The target was a TetR family regulatory protein from Nonomuraea, or possibly one domain of it. The site was a mostly helical surface with adjoining loops, where hydrophobic and charged side chains lay close together. The binder was a nanobody of 116 residues. All structures and all gains or losses in binding came from computation, not experiment.

Target sequence: MTTTATRQPAAARRADGDPAAAILEAGARLLSADPAANVADIARAAGVDEGVLHGRFPSREALVAAVLDRTVRMTDEALADEAIDAAPAPEAMAGLLRSSWEVLDRHRRLLPSADRFLASDLVRERHERPLRRVEQLLARGRRDGDFRTDLPLPWLVTVFFSIIHSAAQDREAGRLTTDEAERVLVTTTLSLLSHPAPAAVSTH

Starting nanobody: QLQLVESGGGLVQAGGSMRLSCAASGSIDDYFMGWHRQAPGKQRELVAAILVNWKKYDDSVKGRFTISRDNTKNTVYLQMNSLKVEDTAVYYCARLNYLSSGHDYWGQGTQVTVSS

Folding the sequences together gives this model.
Amino acid sequence: MTTTATRQPAAARRADGDPAAAILEAGARLLSADPAANVADIARAAGVDEGVLHGRFPSREALVAAVLDRTVRMTDEALADEAIDAAPAPEAMAGLLRSSWEVLDRHRRLLPSADRFLASDLVRERHERPLRRVEQLLARGRRDGDFRTDLPLPWLVTVFFSIIHSAAQDREAGRLTTDEAERVLVTTTLSLLSHPAPAAVSTH
Amino acid sequence: QLQLVESGGGLVQAGGSMRLSCAASGSIDDYFMGWHRQAPGKQRELVAAILVNWKKYDDSVKGRFTISRDNTKNTVYLQMNSLKVEDTAVYYCARLNYLSSGHDYWGQGTQVTVSS
């Protein structure tokens, strides 16, 4: 049996060498659950002293902005695959859900923190923009005849994110594995988006 | 590692019917599943595809072929009616990934021969 000493130490070392990354990850997790999450709780969840956190992020607004900026980059990277724009809309939606549903859920749940703590409409718009890619895909699928047109587009966007968040809650509770969550999300979302079956005529 | 196994091919008279099956070793209902065919000397071409409730067909088989799936058996079917000699080919089941980070999976194929 041949052993190869490779690669696993790199993942473990990230936590040791970058307190800003740990702070931002803990911030994203706590702020997505509660926009009012306090800095002390974020520092504790990140495993850092509150003084270290304040040294890196001098104000709550600075911390929230940094968390949101990191989340925007993660969403942009997750949605950067040009095949999403080129593929038929049902196939693009399945791929987007499979690759990006957790990032999309987290990003959507962080928007209340943007509204609460970031003053500029332009800054809030920048943080909302990557999520509009989902609306654009839904709109394309409707224009191309793939997705239903009998319900309002804003409602389909709302239900899309509600389905994602429900899967996140069930995964956290242990009712779904990660693989089960992906399967349920693709099947449920594409079933929602399908054209309705003809109504049965009720007779007396 | 997903495995796809086709069955149901064989010899059939023109005008006849045949049903192909593709049994998968894992989940297929949330993936793009396709039937492709390759006639001698030709390139492999998509015949029919299914993803959840979305279906599409090559124009040459519309109205004659129907793709369907049984989620409880992880199986995709191709019902082929009104068969023509031109439908003679090896038929392959596939799970295709359109994103850059995924793999395509192919079955070994099943021969369909339509005699006049």

Residues were numbered sequentially along each chain, not by an antibody scheme. Each candidate was made from the best design so far, called the baseline, and compared with it.

The first candidate carried V52→L in CDR2, where the valine rested against target T187 and L190. Computed binding went down, and the baseline stood. No reliable pose emerged, so the leucine's contacts were unknown. Its longer, differently branched side chain may have fitted poorly against the helix.

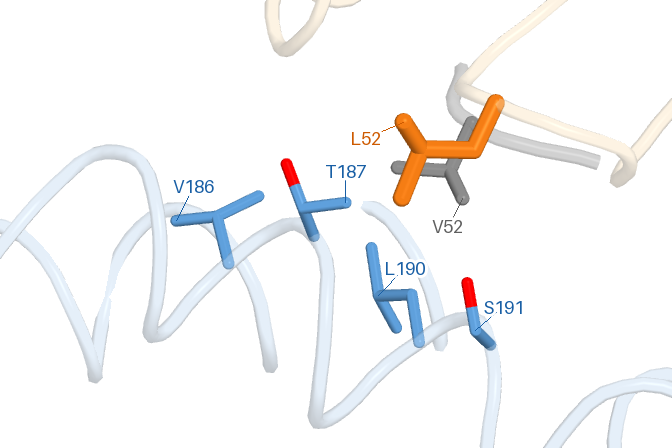
V52→L near target V186, T187, L190 and S191, with the old side chain in gray, the new one in orange and target residues in blue. Here and below, any dashes link polar atoms that lie close in one sampled model; the discussion ignores those that don't recur across predictions.

The next candidate combined L51→M + N53→Y in CDR2. The leucine packed against target P90, E91 and L190, while the asparagine only grazed target S191 and S194. Computed binding fell sharply, and the pair was discarded. The complex could not be modelled with confidence. A bulky tyrosine might have crowded the edge of the site, but this candidate did not separate the two mutations.

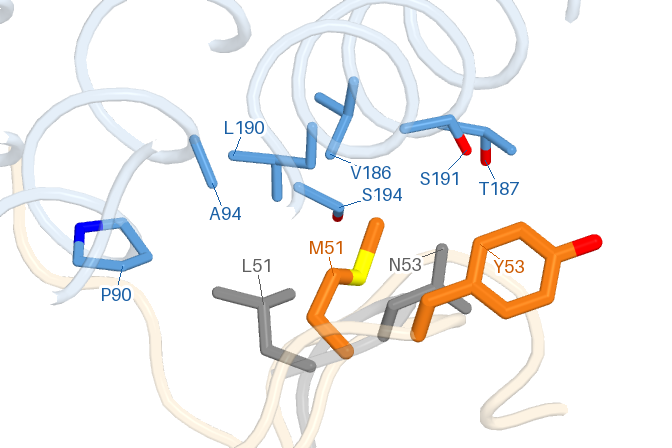
L51→M + N53→Y beside target P90, L190, S191 and S194.

W54→F changed a CDR2 tryptophan that lay against target P90, E91 and D146 and formed a hydrogen bond to D146. Computed binding went up, and this candidate became the baseline. The phenylalanine kept target P90 and reached F147, L190, L193 and S194, while binder L99 lost contact with target A83. The smaller ring probably settled better into this largely hydrophobic patch, repaying the loss of the hydrogen bond.

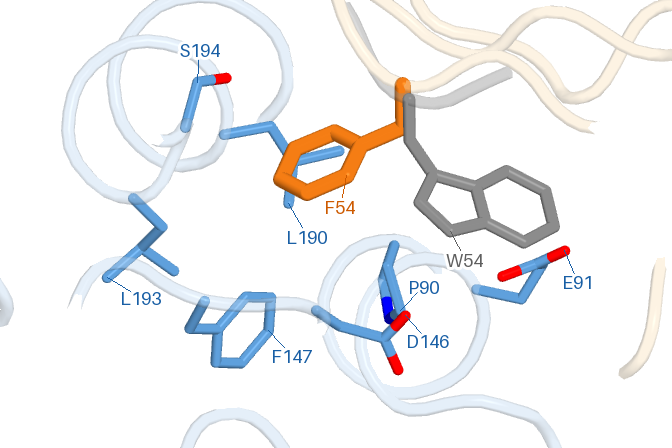
W54→F among target P90, E91, D146, F147, L190, L193 and S194.

On that baseline, L51→W replaced the leucine that sat against target P90, E91 and L190. The result was a large drop in computed binding, so leucine stayed. There was no dependable pose to inspect, but a plausible explanation was that the space between these target residues could not hold an indole ring.

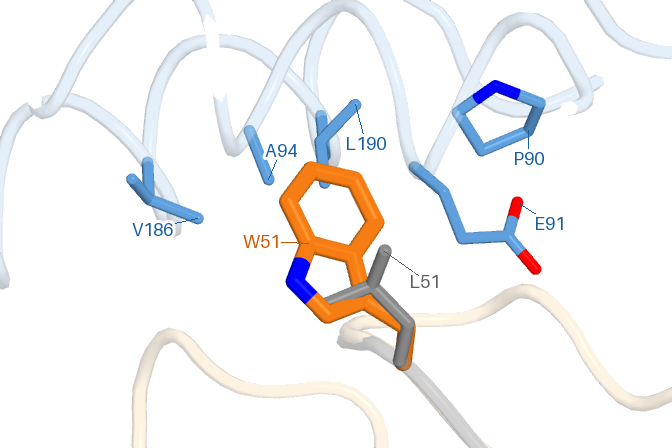
L51→W laid onto the earlier design's pose, near target P90, E91, A94, V186 and L190.

F54→Y + S100→Y altered two loops. The CDR2 phenylalanine occupied the patch around target P90, F147 and L190, and the CDR3 serine made backbone and side-chain hydrogen bonds to target D81. Computed binding went down steeply, and neither mutation was kept. The candidate's placement on the target was uncertain. Burying a hydroxyl at binder position 54 could have been costly, as could exchanging the small serine for a ring.

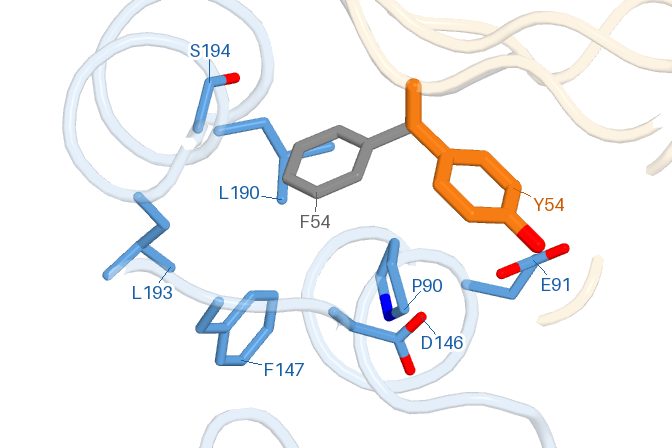
F54→Y laid onto the earlier design's pose, with target P90, D146, F147, L190 and L193.

In L51→M + L99→T, the first leucine touched target P90, E91 and L190, and the second, in CDR3, touched target D81 and G95. Computed binding held about level, leaving the baseline in place. The methionine lay against target V186 and L190, and the threonine against I84 and G95. Binder F32 also gained target P90, and binder V52 gained target S191. One set of contacts seemed to have been traded for another of similar worth. Because methionine was tolerated here, N53→Y became the likelier cause of the earlier loss with L51→M + N53→Y.

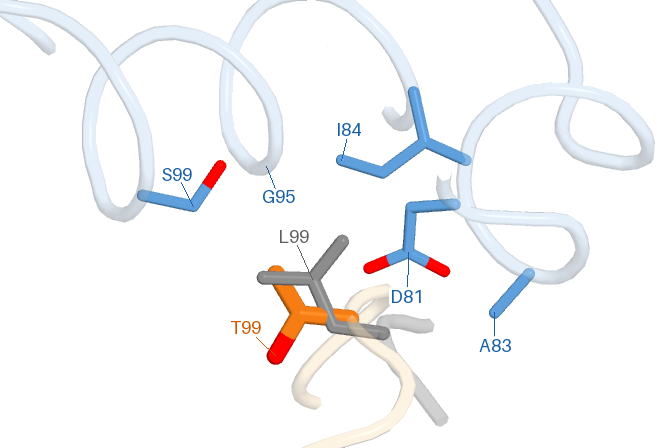
L99→T near target D81, A83, I84, G95 and S99.

K56→R exchanged one positive side chain for another in CDR2, where the lysine formed a salt bridge with target E91. Computed binding rose, and the arginine was carried forward. The salt bridge remained, while binder F54 gained contact with target D146 and lost it with L193. Arginine's broad guanidinium group may have met the carboxylate with better geometry, although the contacts alone did not explain the gain.

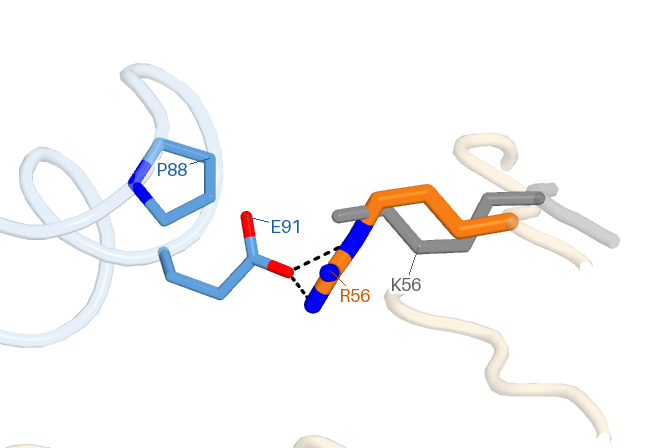
K56→R with target P88 and E91.

D30→S + F32→T changed CDR1. The aspartate made a salt bridge and a backbone hydrogen bond with target R98 and packed against R183 and V186, while the phenylalanine leaned on target E91. Computed binding went up by a large margin, and both mutations entered the baseline. The serine kept the backbone bond and the packing, and replaced the salt bridge with a hydrogen bond to target R98. The threonine both touched target E91 and donated a hydrogen bond to it. Elsewhere, binder R56 picked up target P88, and binder L99 parted from target D81. A small hydroxyl side chain probably suited the glutamate better than an aromatic ring had, but the gain could be assigned only to the pair.

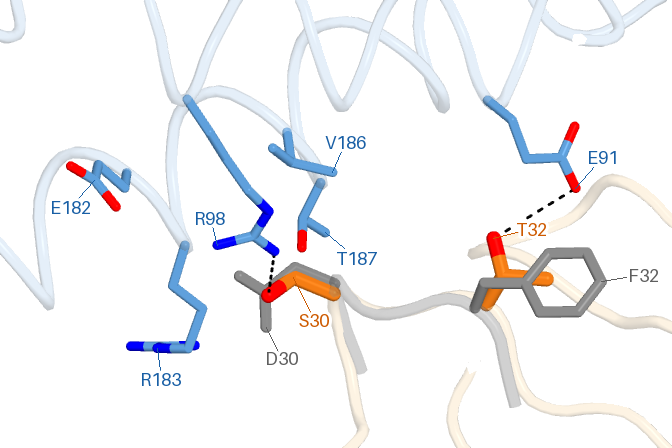
D30→S + F32→T beside target E91, R98, R183 and V186.

S100→R put a positive charge in place of the CDR3 serine that hydrogen-bonded to target D81. Computed binding was essentially unchanged, and serine was retained. The arginine preserved the backbone hydrogen bond and rested against target D81 without forming a salt bridge. Placing opposite charges near each other was apparently not enough to bring a benefit.

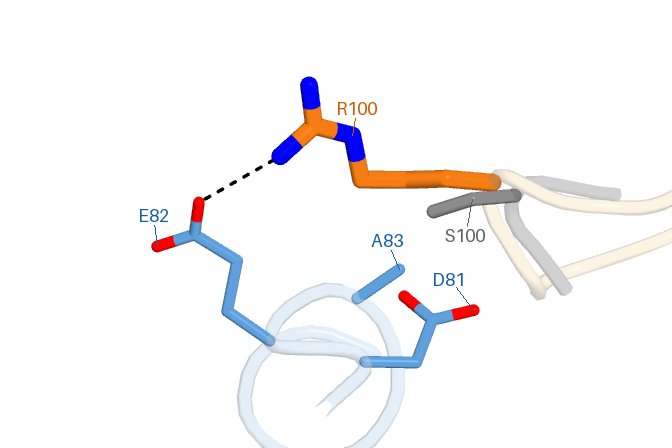
S100→R next to target D81, E82 and A83.

L99→I moved the branch point of a CDR3 side chain that now contacted target I84 and G95. Computed binding went neither up nor down to any clear degree, so the baseline remained. The isoleucine kept target G95 and exchanged I84 for R98, which appeared to be an even trade.

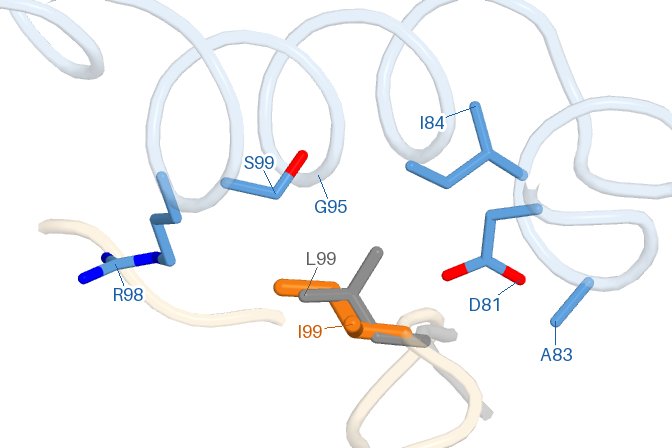
L99→I near target I84, G95, R98 and S99.

L99→N replaced the same leucine, against target I84 and G95, with a polar residue of similar size. Again computed binding stayed about the same, and the mutation was not adopted. The asparagine touched the same target residues. Together with the threonine and isoleucine results, this suggested that binder position 99 depended little on hydrophobic burial.

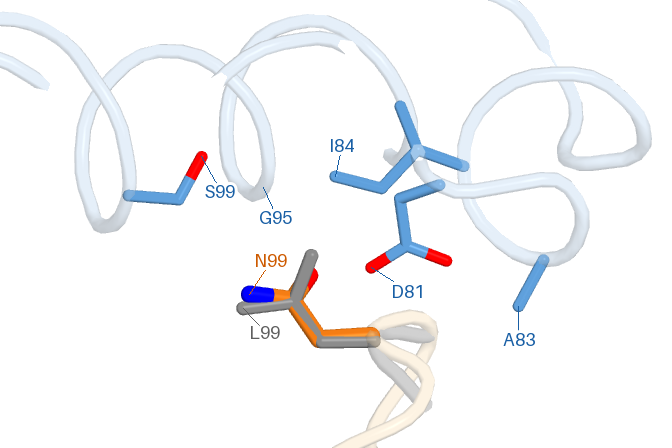
L99→N with target D81, A83, I84, G95 and S99.

Y98→A removed a CDR3 ring that lay across target A87, P88 and E91. Computed binding scarcely moved, and the baseline kept its tyrosine. The alanine touched only target E91. The ring's contacts with the target loop therefore seemed to add little, showing how a large side chain could sit at an interface without carrying it.

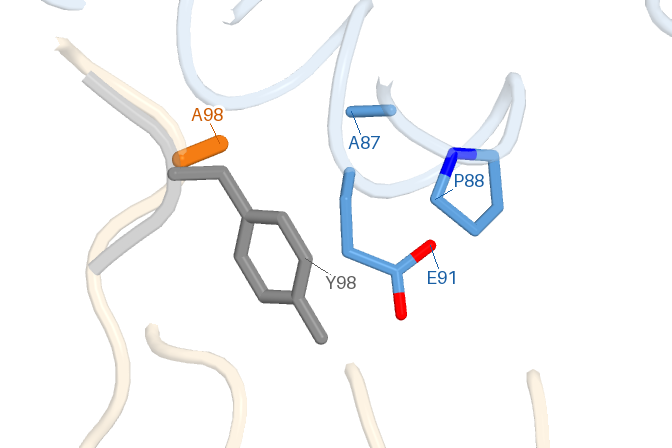
Y98→A opposite target A87, P88 and E91.

Another candidate joined F54→T + S100→K. In the current baseline the phenylalanine contacted target P90, D146, F147, L190, S194 and once more L193, while the serine hydrogen-bonded to target D81. Computed binding went down, and the pair was set aside. The threonine merely brushed target P90. The lysine kept the backbone bond and lay against target D81, and binder L99 regained target A83. Since arginine had made the same contacts at binder position 100 without penalty, the emptied hydrophobic patch was the more likely cause.

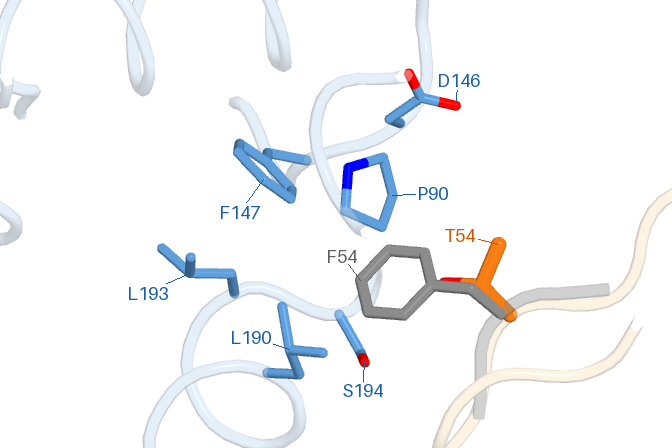
F54→T among target P90, D146, F147, L190, L193 and S194.

L51→S + Y98→H replaced the leucine against target P90, E91 and L190 and the tyrosine against target A87, P88 and E91. Computed binding dropped far below that of the baseline, which was kept. The serine made only glancing contact with target E91 and L190. The histidine touched target A87 and E91 and hydrogen-bonded to the latter, and binder V52 gained target V186. Given that binder position 98 had tolerated alanine, the loss probably arose from removing the leucine's packing, though a cost from histidine was not excluded.

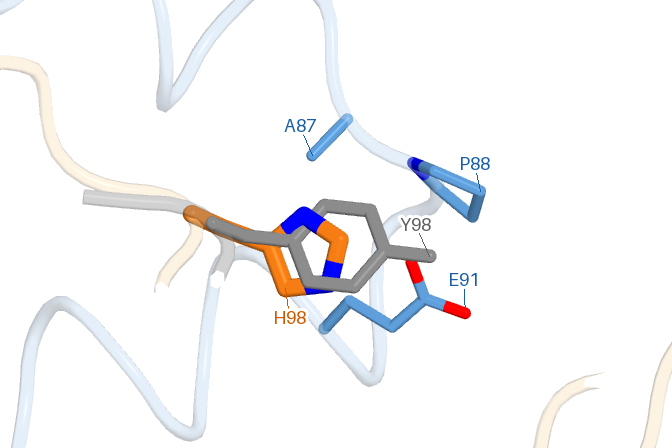
Y98→H beside target A87, P88 and E91.

S30→G + T32→V took two hydroxyl groups out of CDR1. The serine hydrogen-bonded to target R98 and touched R183 and V186, and the threonine hydrogen-bonded to target E91. Computed binding declined, and neither mutation was retained. Glycine kept only the backbone bond to target R98, and valine touched target E91 without bonding to it. A new hydrogen bond from binder D29 to target T187 and a contact between binder L51 and target A94 apparently did not compensate. The result suggested that at least one of the hydroxyl side chains mattered, although glycine's flexibility could also have contributed.

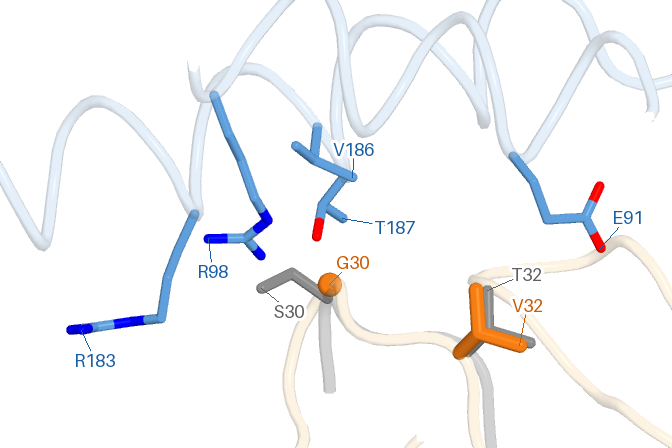
S30→G + T32→V near target E91, R98, R183, V186 and T187.

The best design overall carried D30→S + F32→T + W54→F + K56→R. Its computed binding was far above that of the starting nanobody, and its interface was predicted with confidence.

Final nanobody: QLQLVESGGGLVQAGGSMRLSCAASGSIDSYTMGWHRQAPGKQRELVAAILVNFKRYDDSVKGRFTISRDNTKNTVYLQMNSLKVEDTAVYYCARLNYLSSGHDYWGQGTQVTVSS

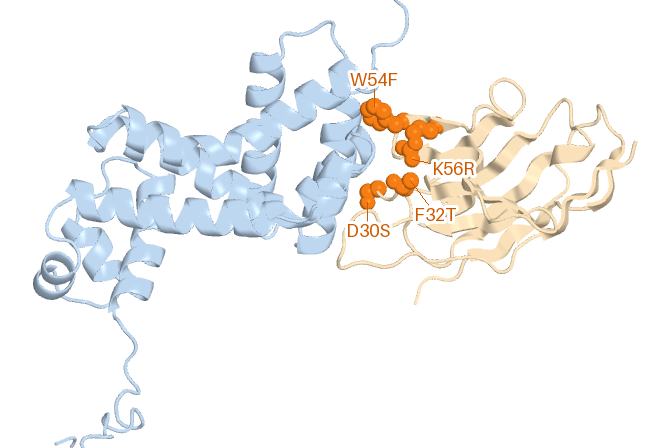
The whole final complex, with the target in pale blue, the binder in pale orange and the side chains that differ from the start as orange spheres.

Taken together, the predictions favored a hydrophobic center in CDR2, built around target P90, F147 and L190. The preferred binder residues were a medium-sized nonpolar side chain such as leucine at 51, valine rather than leucine at 52, and phenylalanine at 54. Around that center they favored polar partners for the target's charges: serine at binder position 30 for target R98, and threonine at 32 with arginine at 56 for target E91. Binder D29 and Y31 also engaged target R183 and R98, respectively, but were never varied. CDR3 was more permissive, accepting alanine at 98, several side chains at 99, and arginine at 100, where the backbone bond to target D81 persisted.

The clearest thing to avoid, by these predictions, was a large ring at binder position 51. With less certainty, because the mutations came in pairs, they also disfavored serine at 51, tyrosine at 53, threonine at 54, tyrosines at 54 and 100 together, and the joint loss of the hydroxyl groups at 30 and 32. The modelled site rewarded closely fitted nonpolar side chains at its center and hydrogen-bonding partners for the charged residues around it.